Student: The target is the phosphorylated carbohydrates phosphatase TM_1254 from Oscillospiraceae, possibly just one domain: MTKGSELKLAMFDLDGTLFDTNKANYLSYKEACNGFCDVSEDFFYEHCMGKNYKTFLPLLGVEDKENIELIHKRKSDNYKSFFSFIRPNFSLLKIAELFKTNGLKIAIITTASRSNTSTLLKFFDYDDFFDLVVTQEMTDKTKPFPDGYLYAMKYFHCTPDESIIFEDSDVGLQAALKTQTAVYKIVRF

The starting binder is a 125-residue nanobody: EVQLVESGGGVVQPGGSLRLSCAASGFTLSDYYMYWYRQAAGIERELIAAIDPNGRKLYVDSVKGRFTISRDNSENTMYLQMNSLRAEDTGLYYCARARGIQGPDYKLIFPPDSWGQGTLVTVSS

Predicted complex (target, then binder):
Amino acid sequence: MTKGSELKLAMFDLDGTLFDTNKANYLSYKEACNGFCDVSEDFFYEHCMGKNYKTFLPLLGVEDKENIELIHKRKSDNYKSFFSFIRPNFSLLKIAELFKTNGLKIAIITTASRSNTSTLLKFFDYDDFFDLVVTQEMTDKTKPFPDGYLYAMKYFHCTPDESIIFEDSDVGLQAALKTQTAVYKIVRF
Amino acid sequence: EVQLVESGGGVVQPGGSLRLSCAASGFTLSDYYMYWYRQAAGIERELIAAIDPNGRKLYVDSVKGRFTISRDNSENTMYLQMNSLRAEDTGLYYCARARGIQGPDYKLIFPPDSWGQGTLVTVSS
Repeated sequence: MTKGSELKLAMFDLDGTLFDTNKANYLSYKEACNGFCDVSEDFFYEHCMGKNYKTFLPLLGVEDKENIELIHKRKSDNYKSFFSFIRPNFSLLKIAELFKTNGLKIAIITTASRSNTSTLLKFFDYDDFFDLVVTQEMTDKTKPFPDGYLYAMKYFHCTPDESIIFEDSDVGLQAALKTQTAVYKIVRF
Repeated sequence: EVQLVESGGGVVQPGGSLRLSCAASGFTLSDYYMYWYRQAAGIERELIAAIDPNGRKLYVDSVKGRFTISRDNSENTMYLQMNSLRAEDTGLYYCARARGIQGPDYKLIFPPDSWGQGTLVTVSS
């Protein structure tokens, strides 16, 4: 960090940063859990949201590994039917558009699967907008490890002082700050 | 020389309170973005609270509502009031300074350039 750097890369978390997916995630899991457990909206947001399904489904009393994987598959298969409940962060998406028109590379770094991410972006007409989408399959370790953000910086040959990260969650902030990159915390939209 | 010295750590029962202090020397504390980080055993440091030059404050979700960051510019000292402590709050608490100059938005978090040595907080029954 021996001299000032031009900003060249902007990296964005997906869920809770570019799109408010909370309601859609709740509803898709509530439906997927039919026949196994019942979950209230308040309980889901307080205890389940932001956690991996293998962690939170046992909290709901689903301990059988086969049932855990079945519920997750049912959620993924039916997720798109709840996309009308997803709210885009229009202000942040406009900022991403301005970054792109000013020559910055823009990337998504998410713990979501490639399938779910790709379907969501296509639904909102952002399927060709980002220069890179780093999904859970593309790195060995997910947030709070920095692997996804480091992957994107390596892909574009950008340093932390040429980069900025947008994040909303504690685990995402931990991942981002481990890269020594400036981070903008998203709270609500 | 820039120095940051934390104090006020100790052993406390769950639900208890502690107030940490960070005495700064070699610079004016209110000119910088200042942070509290914590480090649990086997884990890297994590940001928990921030205060910007204008006194605007930011908290991570896990401490929001329980912890309060503040400063006393006449004493060149930053504080962390920790209430409703939990076992998971156990760790080394560091104050940190960022070399970032005043930015337009307090939600922008800069990588720290200076750290204290840490003060230990243990929450156990």

How does it sit?

Tutor: The structures are models, so every effect on binding is a prediction too. Numbering runs sequentially along each chain, without an antibody scheme.

The binder's CDR3 loop lies along a target strand, with Lys107 and Ile109 making backbone hydrogen bonds to target Lys185 and Val183. Binder framework residues meet a target helix at Asp170, Gln174 and Leu177.

Student: Binder Pro111 rests against target Gln180 and Thr181. Does the Pro111→Phe candidate hold on more tightly?

Tutor: Seemingly not; its predicted grip loosens greatly, and no reliable pose emerges. Proline's compactness and backbone rigidity may both matter here.

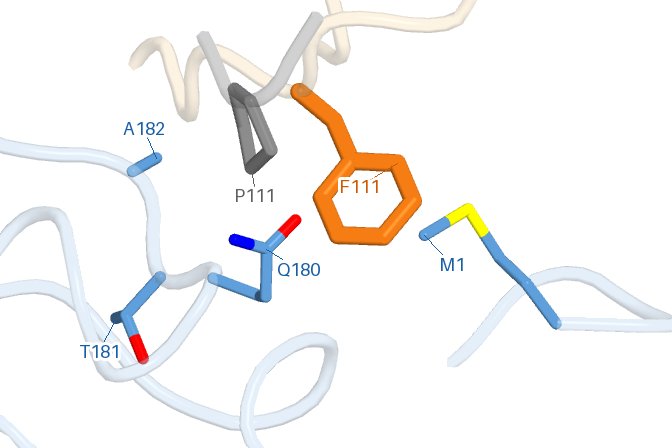
Pro111→Phe is overlaid on the earlier pose, with the old side chain gray, the new one orange, and target residues including Gln180 and Thr181 blue. Each close-up shows one of several predicted models, with close polar atoms joined by dashes; some don't hold up in repeat predictions, and the text doesn't count them.

Student: Binder Lys107 touches target Tyr184 and Val187, and Leu108 also meets that tyrosine. Does Lys107→Ser/Leu108→Met hold on as well as the start?

Tutor: No, it is predicted to hold far less well, and its placement is uncertain. Serine may offer the strand too little surface, though methionine could contribute.

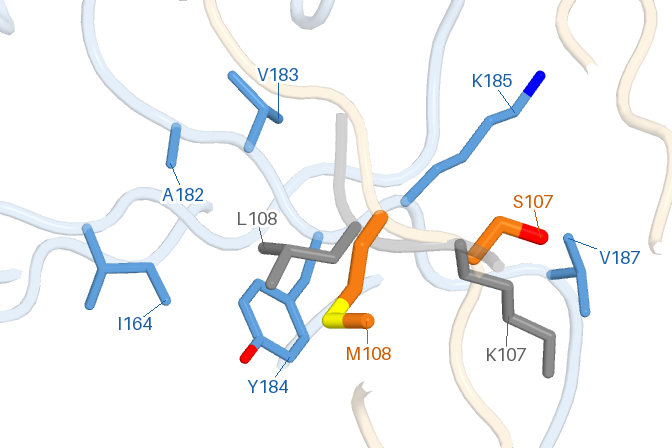
Lys107→Ser/Leu108→Met appears beside target Tyr184, Lys185 and Val187.

Student: Is Leu108→Phe/Pro111→Thr, changing the residues against target Tyr184 and Gln180, harmful or helpful?

Tutor: Very harmful, the models suggest, with no dependable pose. Losing proline is a plausible cause, but the mutations are not separated.

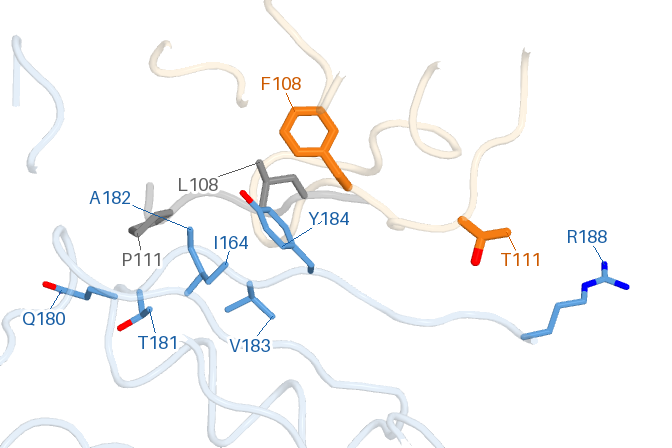
Leu108→Phe/Pro111→Thr is shown with target Gln180, Thr181 and Tyr184.

Student: At those same contacts, does Leu108→Ile/Pro111→Ser grip more tightly?

Tutor: Seemingly not; predicted binding is far weaker, and the binder cannot be placed confidently. Isoleucine is the milder change, so suspicion again falls on replacing proline.

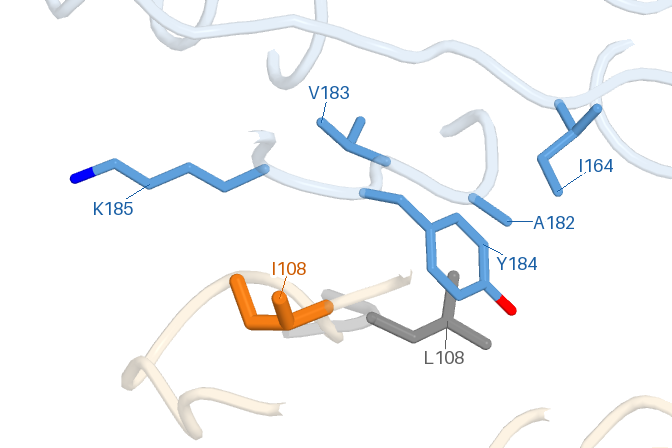
Leu108→Ile is shown near target Ile164 and Tyr184.

Student: Binder Asp105 hydrogen-bonds to target Tyr184, which binder Leu108 also touches. Does Asp105→Leu/Leu108→Phe hold on as well?

Tutor: No, it is expected to hold less well. Leu105 has no steady contact, although Phe108 meets target Ile164 and Tyr184, and binder Leu58 gains target Leu173. The extra packing may not repay the lost hydrogen bond.

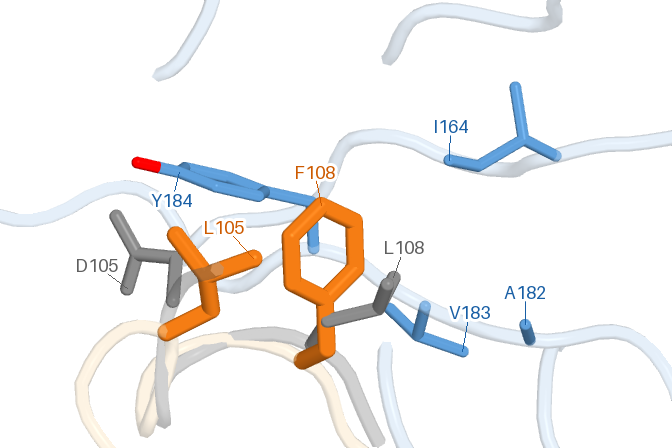
Asp105→Leu/Leu108→Phe appears with target Ile164 and Tyr184.

Student: Binder Arg99 has no steady target contact, while Lys107 lies along the strand. Is Arg99→Ser/Lys107→Leu harmful or helpful?

Tutor: Severely harmful in the prediction. Without a trustworthy pose, the contacts cannot explain why.

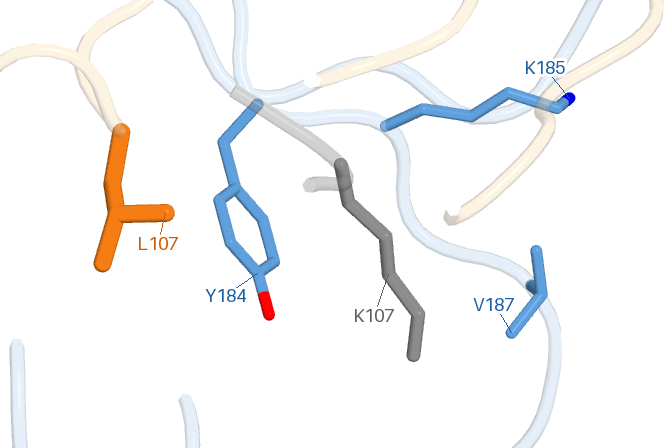
Lys107→Leu is overlaid on the earlier pose near target Tyr184, Lys185 and Val187.

Student: Binder Leu58 touches target Lys185, and binder Ile109 touches target Leu177. Does Leu58→Ile/Ile109→Leu hold more tightly?

Tutor: Seemingly not; its computed grip loosens sharply, leaving the pose unresolved. Both mutations preserve size and hydrophobicity, so branching may matter at one or both sites. The start remains the current lead.

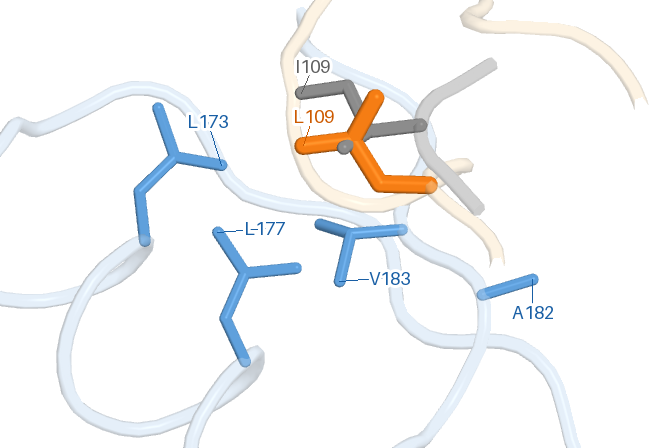
Ile109→Leu is overlaid on the earlier pose near target Leu173, Leu177 and Val183.

Student: Binder Arg56, in CDR2, makes no lasting target contact. Does Arg56→Tyr hold on as well as before?

Tutor: Yes, and even better by prediction, so it becomes the current lead. Tyr56 lies against target Asp170 and hydrogen-bonds to it. The pose shifts: binder Tyr35 reaches target Leu177, and binder Leu58 reaches target Asp170 and Gln174.

Binder Val60 loses its packing on that aspartate, while binder Asp61 loses both a hydrogen bond and a close like-charge approach to it. The new anchor and reduced repulsion probably outweigh the lost contacts.

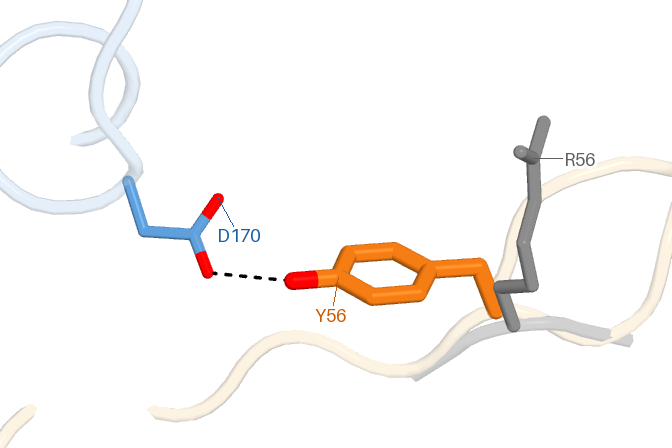
Arg56→Tyr is shown at target Asp170, with the old binder overlaid on the new pose.

Student: Binder Tyr35 and Tyr106 now rest on target Leu177 and Tyr184, respectively. Is Tyr35→Met/Tyr106→Gln harmful or helpful?

Tutor: Very harmful, as modelled, and no convincing arrangement appears. Flexible side chains may poorly replace the broad rings against helix and strand.

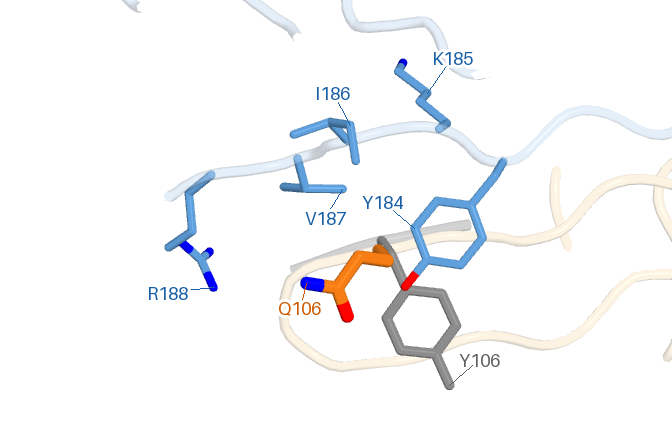
Tyr106→Gln appears beside target Tyr184 and Ile186.

Student: Binder Gly100 has no steady contact, while Lys107 touches target Val187 and the similarly charged Lys185. Does Gly100→Ile/Lys107→Trp hold more tightly?

Tutor: Seemingly yes; predicted binding improves, and both mutations join the current lead. Trp107 keeps the backbone bond and packing, while Ile100 makes no steady contact. Removing the repulsion may help, though an effect of Ile100 on loop shape is also possible.

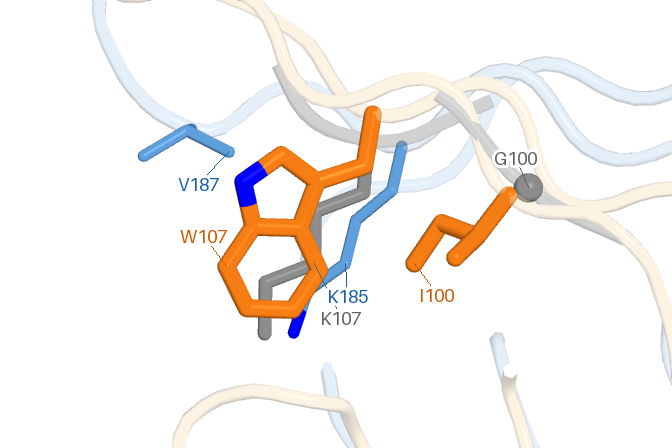
Gly100→Ile/Lys107→Trp is shown with target Lys185 and Val187.

Student: Binder Tyr33, in CDR1, grazes target Leu173 and Leu177, and binder Trp107 covers target Lys185 and Val187. Does Tyr33→Phe/Trp107→Glu hold on as well?

Tutor: No, its predicted hold is far weaker. The pose shifts, Phe33 meets target Tyr184, and binder Tyr56 stops packing against target Asp170. Glu107 keeps the packing but loses the backbone bond. Tyr33's hydroxyl might help orient the binder, but this pair cannot establish that.

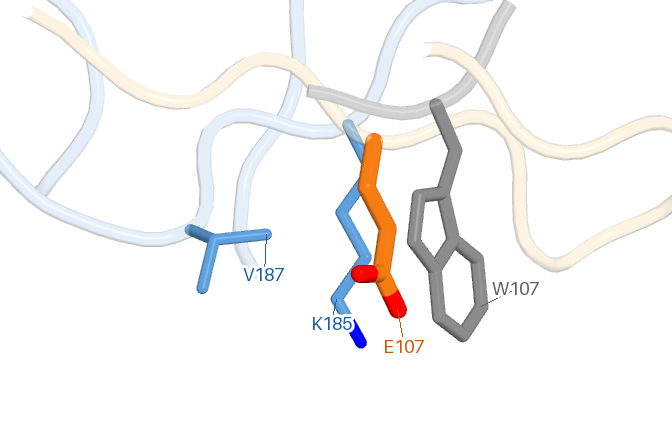
Trp107→Glu appears beside target Lys185 and Val187.

Student: Binder Asp105 now forms a salt bridge with target Arg188, and binder Tyr106 touches target Tyr184. Is Asp105→Glu/Tyr106→Val harmful or helpful?

Tutor: Harmful, according to the models. Glu105 keeps backbone bonds to target Val187 and Arg188 but loses the salt bridge, while Val106 touches target Tyr184 and Ile186. The longer acid may misplace its charge, and losing the ring could also cost something.

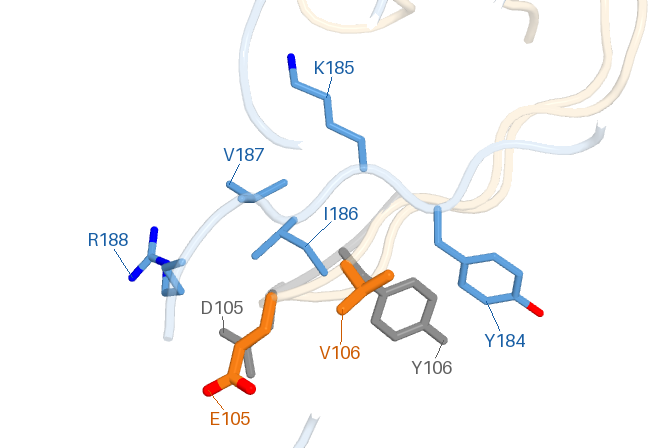
Asp105→Glu/Tyr106→Val is shown with target Tyr184, Ile186 and Arg188.

Student: Binder Tyr35 meets target Leu177, and binder Pro111 nestles against target Gln180, Thr181 and Ala182. Does Tyr35→Trp/Pro111→His grip more tightly?

Tutor: Seemingly not; its modelled grip loosens greatly. Trp35 retains the leucine contact. His111 leaves target Gln180, touches target Asp161 and hydrogen-bonds to the backbone of target Pro160. Those additions may not offset losing proline's shape or accommodating larger rings.

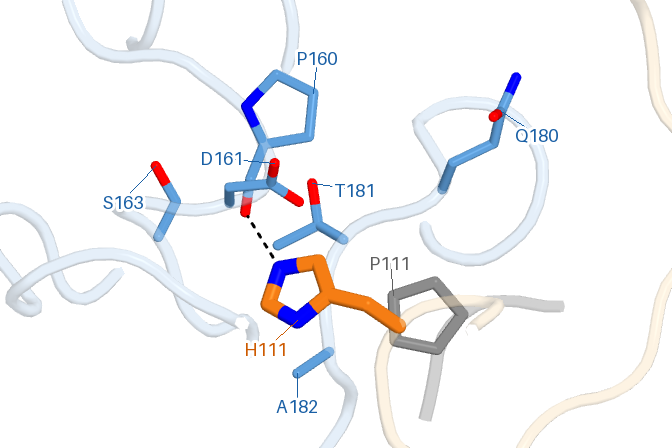
Pro111→His appears among target Pro160, Asp161, Thr181 and Ala182.

Student: Tyr106→Gly/Pro111→Asp changes the ring on target Tyr184 and that same proline. Does it hold on as well as the current lead?

Tutor: No, it is predicted to hold far less well, with no settled pose. Both mutations probably remove packing and make CDR3 floppier.

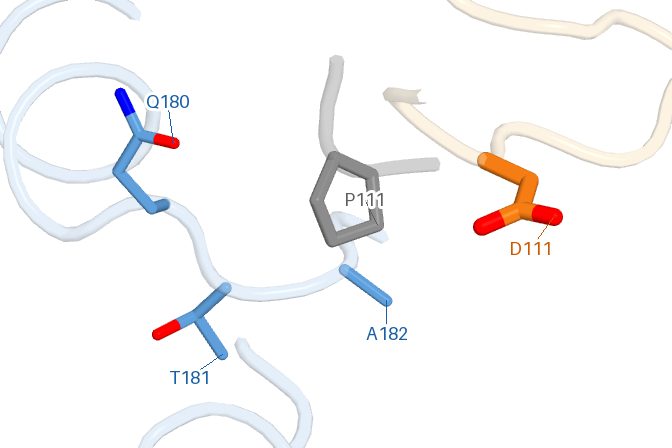
Pro111→Asp is overlaid on the earlier pose beside target Gln180, Thr181 and Ala182.

Student: Binder Leu58 spans target Asp170, Leu173 and Gln174, while binder Tyr106 meets target Tyr184. Is Leu58→Gln/Tyr106→Phe harmful or helpful?

Tutor: Harmful, by prediction. Phe106 preserves its contact, but Gln58 retains only target Asp170. A polar amide probably suits this helix face less well than leucine, though the missing hydroxyl may also count.

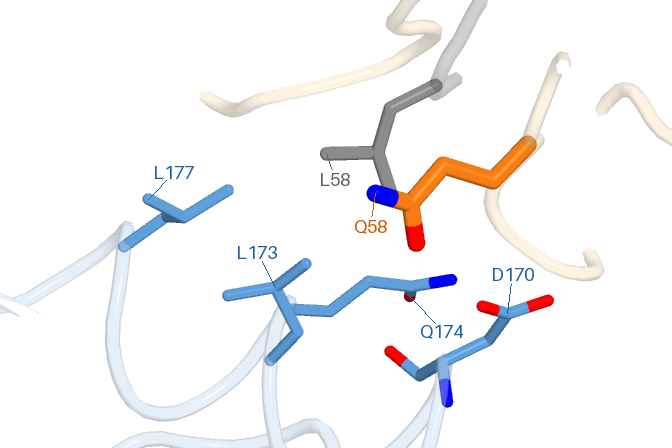
Leu58→Gln is shown with target Asp170, Leu173 and Gln174.

Student: Binder Trp107 lies on target Lys185 and Val187, while binder Leu108 only brushes target Ile164, Val183 and Tyr184. Does Trp107→Glu/Leu108→Ile hold more tightly?

Tutor: Seemingly yes; predicted binding improves, making this the current lead. Glu107 gives up the packing but keeps the backbone bond. Ile108 settles against target Tyr184, and binder Ile109 gains target Leu173.

Isoleucine's branching may favor an extended strand, and glutamate may suit the nearby lysine, although no salt bridge appears. Each mutation also occurs in a much poorer candidate, so its partners and background seem to matter.

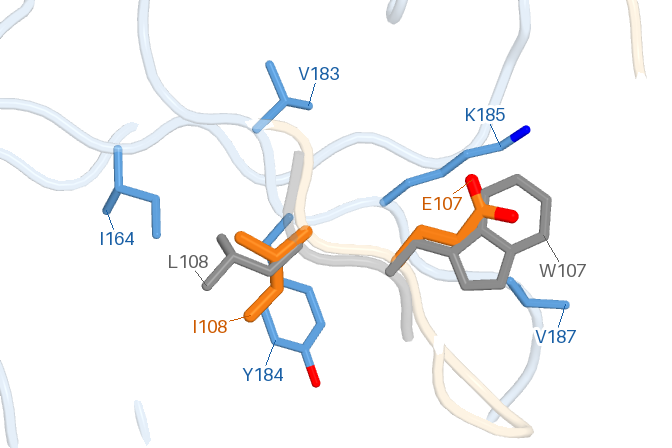
Trp107→Glu/Leu108→Ile appears with target Tyr184, Lys185 and Val187.

Student: Which candidate is best overall?

Tutor: That one, carrying Arg56→Tyr/Gly100→Ile/Lys107→Glu/Leu108→Ile relative to the start. It is predicted to bind far better than the start, with a confidently modelled interface: EVQLVESGGGVVQPGGSLRLSCAASGFTLSDYYMYWYRQAAGIERELIAAIDPNGYKLYVDSVKGRFTISRDNSENTMYLQMNSLRAEDTGLYYCARARIIQGPDYEIIFPPDSWGQGTLVTVSS

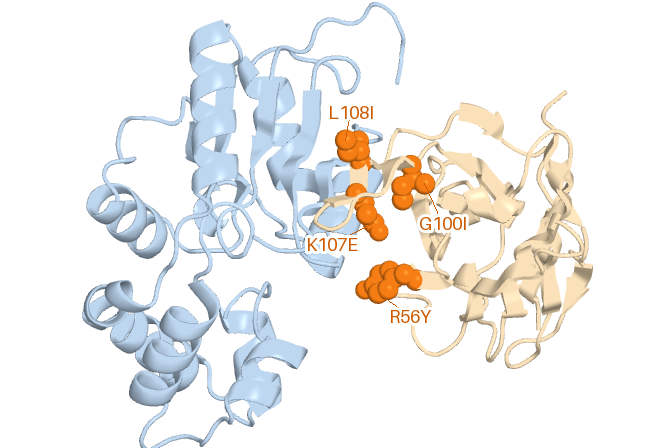
The final complex shows the target in pale blue and the binder in pale orange, with side chains that differ from the start as orange spheres.

Student: So what does this target want from a binder?

Tutor: The predictions favor a CDR3 whose backbone at 105, 107 and 109 pairs with target Val187, Lys185 and Val183. They favor a short acid at binder 105 for target Arg188, plus a ring at 106 and a branched hydrophobic residue at 108 for target Tyr184. Binder 107 can take tryptophan or glutamate in the right setting, both avoiding a like charge beside target Lys185.

On the helix, they favor binder Tyr56 hydrogen-bonding to target Asp170, with binder Tyr33, Tyr35, Leu47, Leu58 and Ile109 covering the hydrophobic patch at target Leu173 and Leu177.

They argue most consistently against replacing binder Pro111. Because the other evidence comes from paired mutations, they caution more tentatively against making 58 polar, lengthening the acid at 105, or replacing the tyrosines at 33, 35 and 106.